Mutating a nanobody against a Flavobacteriaceae HTH araC/xylS-type domain-containing protein

Target sequence, possibly a single domain of the full protein: MIKKGIKEHKVTLTPEDIQIIRDVHDMIINNLDKDLPTLQDLARQKGTNEYKLKYGFKQIYGTTIFRFLIRERLRMARTLIQHSSLTIKQIIQMTGFKSKTHFSRAFKDKYGMSPTDLRL

Starting nanobody (VHH, 121 residues): QVQLVETGGGSVQAGDSLTLSCAASERNLLNRFVGWYRQVPGKEREPVAALSRNDDSTNYADSVEGRFTISRDNAKNTMYLRMSSLKPEDTAVYYCAALGPTSTTEWLLYWGQGTQVTVSS

The site is largely helical. The target offers nonpolar side chains at I29, L32, M76, L80, L86 and M94, alongside its polar or charged N30, N31, D33, E72, R75, T79 and H83. The starting binder meets it with all three CDRs and a little framework.

Nothing here is measured in the lab: every structure and every outcome is a computational prediction. Numbering runs sequentially along each chain, not by an antibody scheme, and residues are the binder's unless marked as the target's. Each round mutates the parent, meaning the best design so far.

Round 1. R32P/A50S/L109A changes one residue in each CDR. In the parent, R32 hydrogen-bonds to target N30, A50 grazes target L86, and L109 rests against target H83. With these mutations, predicted binding comes out weaker than for the parent, which stays. The variant has no reliable pose. A lost hydrogen bond, a proline-constrained CDR1 and less nonpolar surface at 109 are all plausible causes.

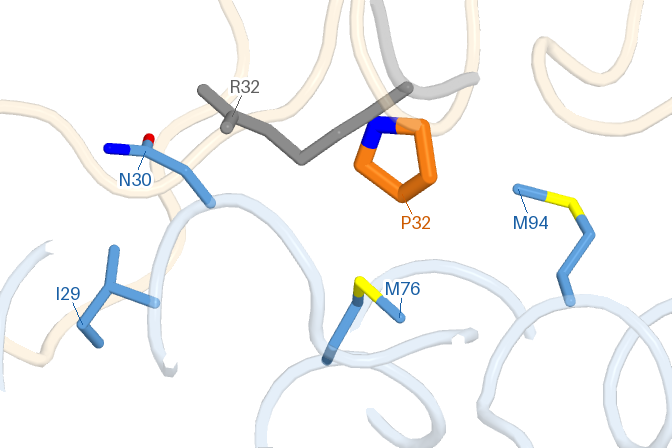
R32P overlaid on the parent's pose, with the old side chain gray, the new one orange, and target I29, N30, M76 and M94 blue. Throughout, dashed lines are the polar contacts of just the one model drawn; a bond that most other predictions lack is treated as absent in the text.

Round 2. R32N alone replaces the CDR1 arginine that bonds to target N30. In terms of predicted binding, it is a step backward from the parent and is dropped. The complex again cannot be placed with confidence. In this setting, the loop may need arginine's reach or charge, which the short, neutral asparagine lacks.

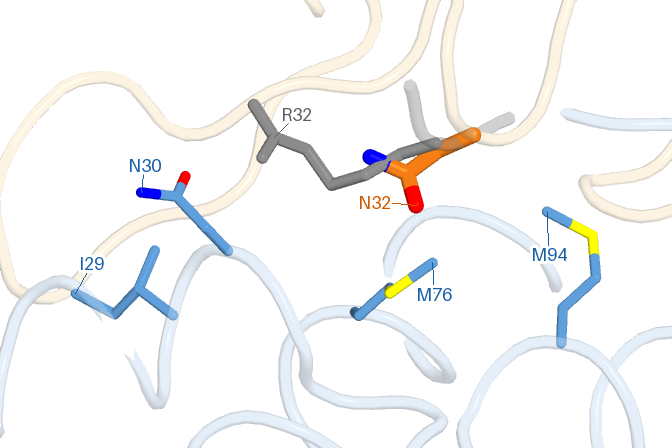
R32N beside target I29, N30, M76 and M94.

Round 3. L99P/T105K/L108H falls within CDR3. L99 lies against target M76, T79 and L80, T105 hydrogen-bonds to target R75 through both backbone and side chain, and L108 brushes target T79. Modelled binding strength seems lower than for the parent, so none is kept. No dependable pose emerges. Proline may disturb the packing at 99, and lysine may be repelled by target R75, but neither effect is isolated.

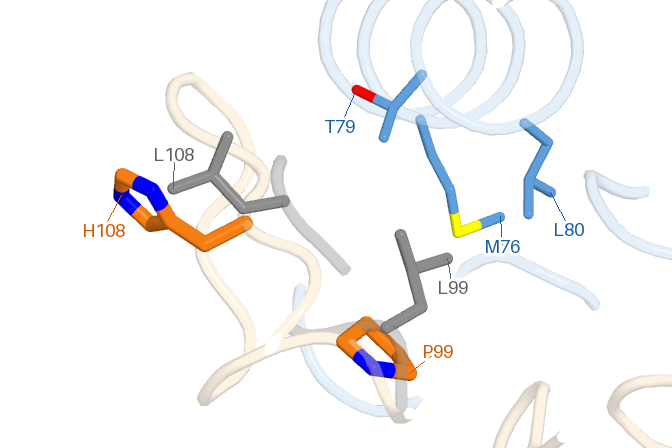
L99P and L108H overlaid on the parent's pose, with target M76, T79 and L80.

Round 4. T105G/L109F removes the side chain that bonds to target R75 and enlarges the one against target H83. The variant's predicted grip on the target is tighter than before, and it becomes the parent. G105 keeps the backbone bond to target R75, while F109 spreads across target T79, L80 and H83. Elsewhere, N59 gains a hydrogen bond to target Q90 and framework P47 leaves target S85. The ring's broader coverage of the helix is a likely contributor, though glycine's flexibility may also help.

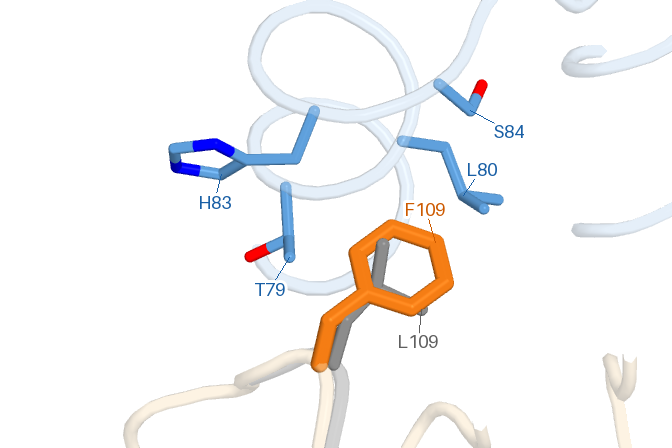
L109F with target T79, L80, H83 and S84.

Round 5. P101L replaces a CDR3 proline that only just reaches target I29. The binder bearing it is predicted to engage the target far more tightly than the parent does, and it is carried forward. L101 now sits firmly against target I29. W107 trades its packing against target I29 for target T79, F109 lets go of target T79, and P47 returns to target S85. Leucine probably covers the hydrophobic isoleucine better, and removing proline's constraint may let the loop settle.

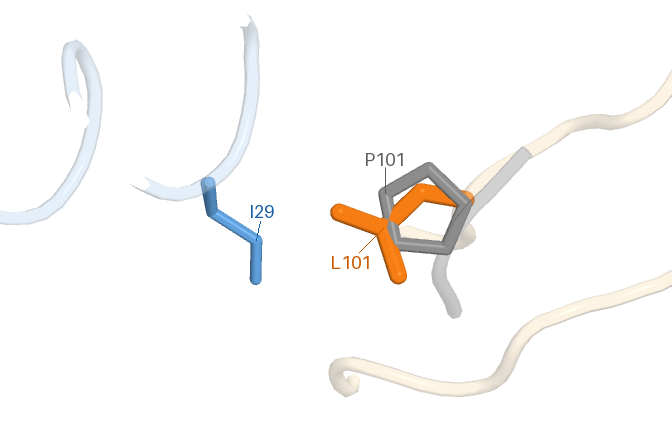
P101L next to target I29.

Round 6. D56A/L99I/T104A trims two residues with no lasting target contact, in CDR2 and CDR3, and moves the branch point of the side chain facing target M76, T79 and L80. Taken together, the mutations appear to favor computed binding, and all three enter the parent. I99 touches the same residues as leucine, and N54 loses its packing against target D33. These contacts do not explain the gain.

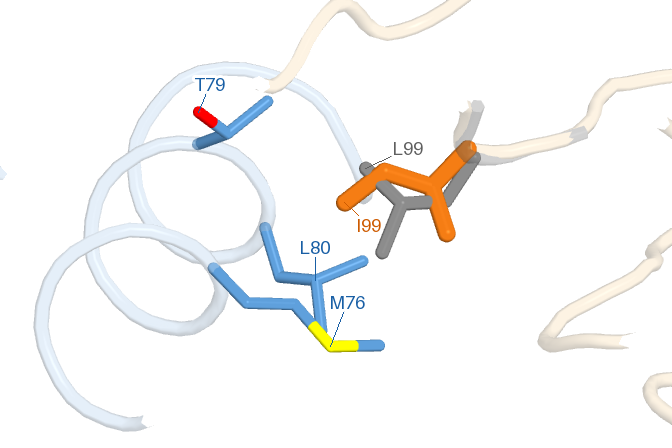
L99I with target M76, T79 and L80.

Round 7. F33V/L108Y alters the CDR1 ring lying against target L80, L86 and M94, and the leucine that skims target T79. With this pair, predicted binding comes out weaker than for the parent, which is retained. V33 holds no stable contact, and Y108 remains marginal. Framework Y37 loses its packing and hydrogen bond at target S84, although W107 regains target I29. Valine likely leaves the hydrophobic patch less well covered.

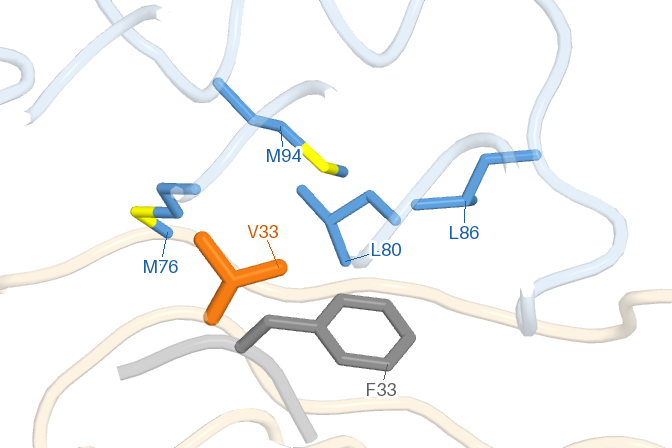
F33V with target M76, L80, L86 and M94.

Round 8. F33Y/G105Y/F109W installs three large aromatics. In the parent, F33 covers target L80, L86 and M94, the G105 backbone bonds to target R75, and F109 meets target L80, H83 and S84. In terms of predicted binding, the set is neither a gain nor a loss, and it is not adopted. Y33 adds target S84. Y105 keeps the backbone bond, leans on target H25 and I29, and hydrogen-bonds to target D26. W109 loses target L80, and Y37 moves its hydrogen bond from the backbone of target S84 to that of target S85. Gains and losses may cancel, or the added contacts may be worth little.

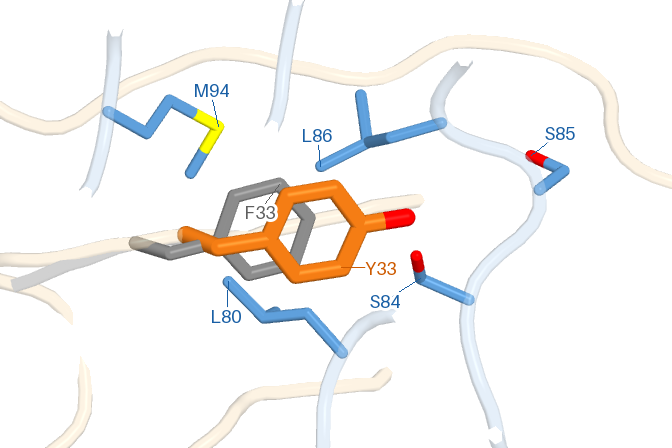
F33Y with target L80, S84, S85, L86 and M94.

Round 9. R32T/F33V shortens both the arginine bonded to target N30 and the ring on target L80, L86 and M94. Computed binding strength seems lower than for the parent, and the pair is discarded. T32 finds no lasting partner, while V33 reaches target L80 and M94 only. R53 loses its hydrogen bond to target N31, and Y37 leaves target S84 for the backbone of target S85. The likely cost is reduced CDR1 contact with little to replace it.

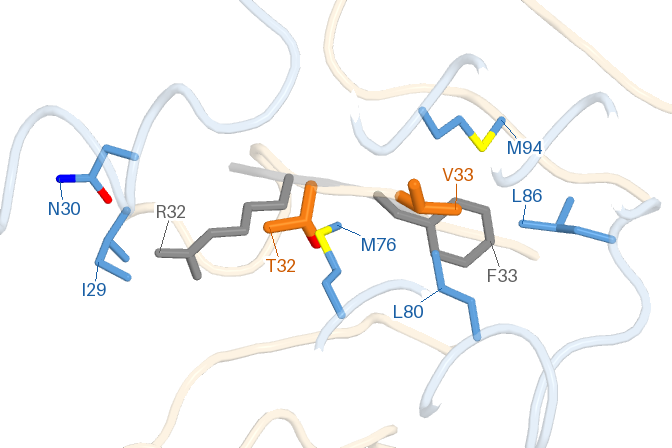
R32T and F33V with target I29, N30, M76, L80, L86 and M94.

Round 10. L30N/N31L swaps two neighboring CDR1 residues, neither in regular contact with the target. The variant's modelled grip is tighter than before, making it the new parent. Binder N30 settles against target I29, while L31 has no stable partner. V34 picks up target M94, P47 target L86, and W107 target I29. R32 gives up its bond to target N30, and F33 its packing against target L86 and M94. The swap seems to rearrange CDR1, so the benefit may be largely indirect.

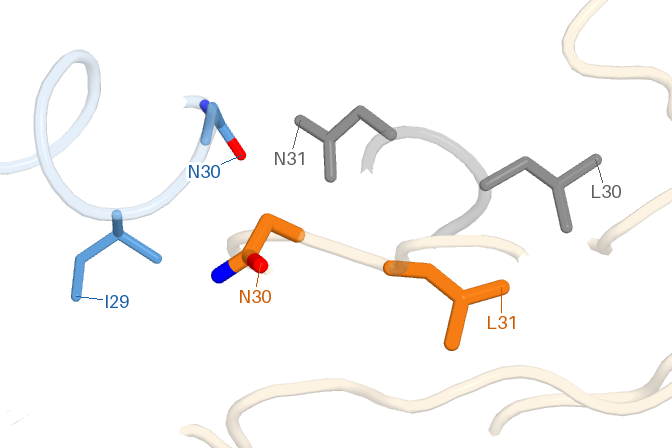
L30N and N31L with target I29 and N30, the earlier binder overlaid on the variant's pose.

Round 11. R32Y/F33K/L101M spans CDR1 and CDR3. In this parent, R32 forms a salt bridge with target D33, lies along target M76 and bonds to the backbone of target M94. F33 only grazes target M94, and L101 covers target I29. The variant is predicted to engage the target less tightly than the parent does and is set aside. The pose shifts: Y32 has no lasting contact, K33 takes over the salt bridge, and M101 stays on target I29. New contacts form, including W111 on target S84, but binder N30 and V34 lose their packing and Y37 its bond to the target S84 backbone. Replacing the charge pair apparently does not make up for the other changes.

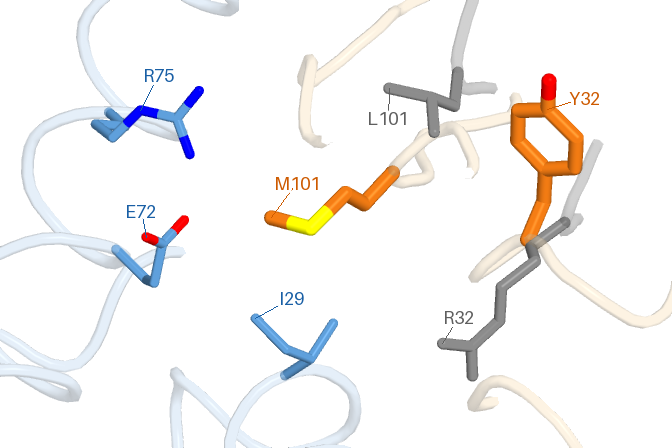
R32Y and L101M with target I29, E72 and R75, the earlier binder overlaid on the variant's pose.

Round 12. L51V/G105D/W107K changes CDR2 and CDR3. L51 brushes target M94, and the G105 backbone bonds to target R75. W107 nestles among target I29, L32, R75 and M76, hydrogen-bonds to target E72, and bonds through its backbone to target T79. As a set, the mutations appear to strongly disfavor predicted binding, and the parent stands. No trustworthy pose remains. Losing the indole, which combines a broad nonpolar face with a hydrogen-bond donor, is the likeliest cause, though the other two changes may contribute.

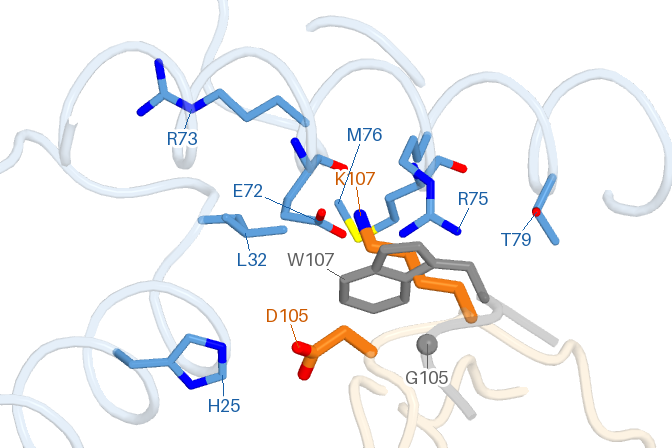
W107K and G105D overlaid on the parent's pose, with target H25, L32, E72, R73, R75, M76 and T79.

Round 13. N28G/R32N replaces an asparagine that now has no stable contact and the arginine engaging target D33, M76 and M94. With this pair, predicted binding comes out about equal to the parent's, and the parent is kept. G28 stays free, and N32 retains only target M76. F33 returns to target L80, L86 and M94, while binder N30 and V34 lose their packing. Arginine looks more dispensable than in round 2, perhaps because the ring compensates or the rest of the interface now gives more support.

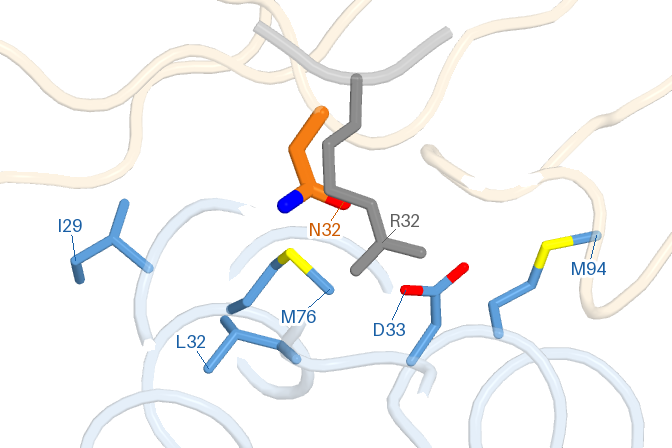
R32N with target I29, L32, D33, M76 and M94.

Round 14. R32N/F33G/A50I again removes the arginine on target D33, M76 and M94. It also removes the ring grazing target M94 and enlarges a CDR2 alanine that just reaches target L86 and Q90. In terms of predicted binding, this is an improvement over the parent, and all three are carried forward. N32 only skims target I29, N30 and M76, and G33 has no lasting contact, but I50 fits against target L86, Q90 and M94. S52 gains packing and a hydrogen bond with target D33, and binder N30 exchanges target I29 for a hydrogen bond to target N30. CDR2 plausibly takes over the hydrophobic patch and the aspartate, with the smaller CDR1 residues making room.

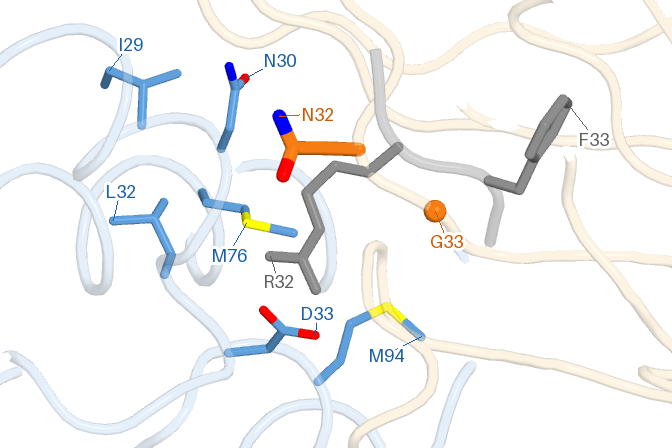
R32N and F33G with target I29, N30, L32, D33, M76 and M94.

Round 15. G105S adds a small polar side chain where the backbone bonds to target R75. Modelled binding strength seems level with the parent, so glycine stays. S105 makes the same bond and nothing more, as expected of a contact that needs only the main chain.

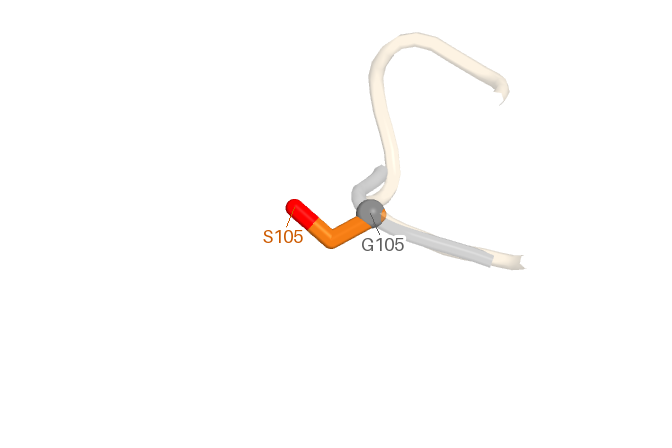
G105S, with no target residue near enough to draw.

Round 16. N32I/F109S makes one position nonpolar and another polar. N32 lightly touches target I29, N30 and M76, while F109 lies across target L80, H83 and S84. The variant's predicted grip is far looser than before, and it is dropped. Its pose is too uncertain to read. Serine probably cannot replace the ring's packing, which would agree with L109A in round 1, but neither round isolates position 109.

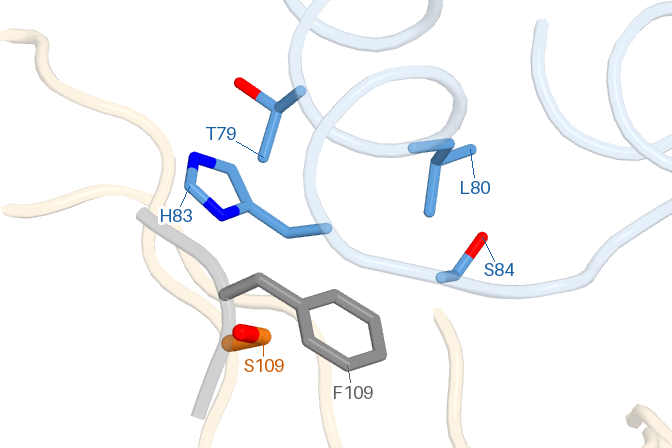
F109S with target T79, L80, H83 and S84.

Round 17. L51F/I99P changes a leucine at the fringe of target M94 and the isoleucine on target M76, T79 and L80. The binder bearing both is expected to engage the target less tightly than the parent does, so neither is kept. F51 remains peripheral, and P99 loses target T79. I50 leaves target Q90, and S52 leaves target D33. Binder N30 gains packing against target N30, and R53 gains a salt bridge to target D35 and a backbone bond to target Q93. As in round 3, proline may fit this helix face poorly, although L51F could share the cost.

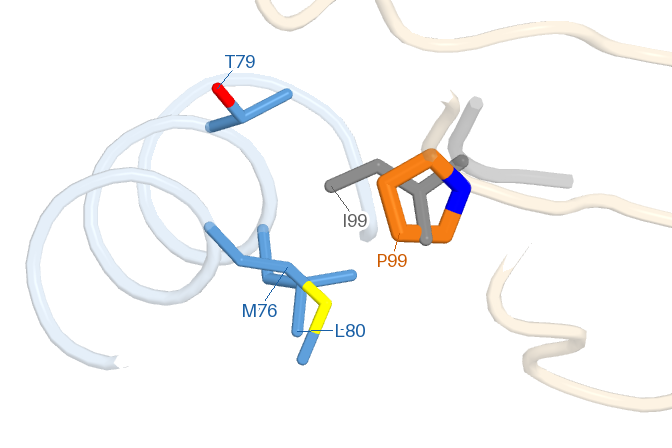
I99P with target M76, T79 and L80.

Round 18. L31N/S57N/L108V touches each CDR. L31 has no regular partner, S57 rests on target Q93, and L108 grazes target T79. Taken together, the mutations appear to disfavor computed binding, and the parent remains. Binder N31 lies against target N30 and bonds to its backbone, N57 adds a hydrogen bond to target Q93, and V108 stays marginal. R53 gains packing against target D33. However, binder N30 and S52 lose their bonds to target N30 and D33, respectively, and P47 leaves target L86. The new polar contacts may displace more useful ones.

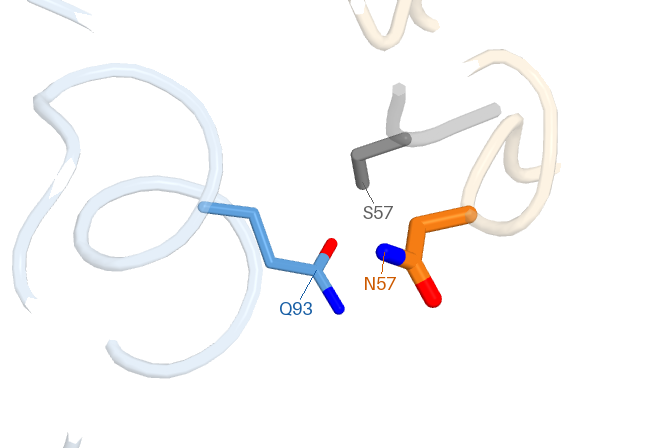
S57N with target Q93, the earlier binder overlaid on the variant's pose.

The best design overall comes from round 14 and carries L30N/N31L/R32N/F33G/A50I/D56A/L99I/P101L/T104A/T105G/L109F. It is predicted to bind far better than the starting nanobody, with a confidently modelled interface.

Final sequence: QVQLVETGGGSVQAGDSLTLSCAASERNLNLNGVGWYRQVPGKEREPVAILSRNDASTNYADSVEGRFTISRDNAKNTMYLRMSSLKPEDTAVYYCAAIGLTSAGEWLFYWGQGTQVTVSS

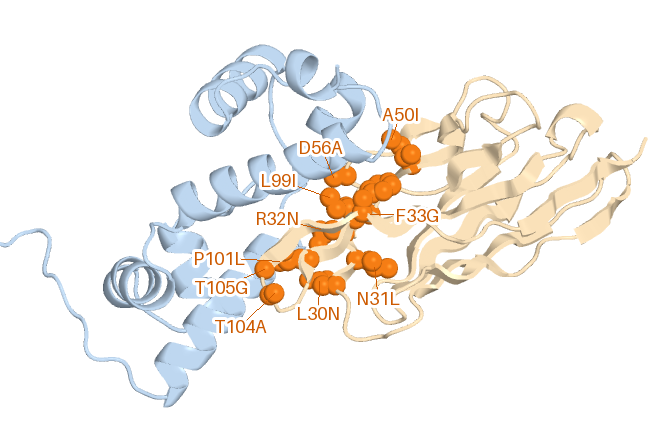
The whole final complex, with the target pale blue, the binder pale orange, and side chains that differ from the start as orange spheres.

Against this target, the predictions favor a hydrophobic CDR3 laid along the helices. Tryptophan at 107 sits among target I29, L32, R75 and M76 and bonds to target E72. Around it, the preferred residues are isoleucine at 99 for target M76, T79 and L80, an aromatic at 109 for target H83 and its neighbors, and leucine at 101 for target I29. That leucine is the only gain traced to a single mutation. Position 105 bonds to target R75 through its backbone, so glycine or serine suffices.

The predictions also favor nonpolar cover for target L86 and M94, either from a ring at 33 or from I50, supported by V34 and P47, when 32 and 33 are small. The polar rim suits hydrogen-bonding side chains: binder N30, S52, R53 and N54 serve target N30, N31 and D33, while N59 serves target Q90 and Y37 the backbone of target S84.

The designs predicted to bind less well carry lysine at 107, alanine or serine at 109, proline at 99, or valine at 33 with alanine still at 50, though each of these is seen only alongside other mutations. Replacing R32 depends on context: it costs predicted binding in the starting design but is tolerated later. Extra bulk or hydrogen bonds at the rim bring no predicted benefit in the variants where existing contacts are lost in exchange.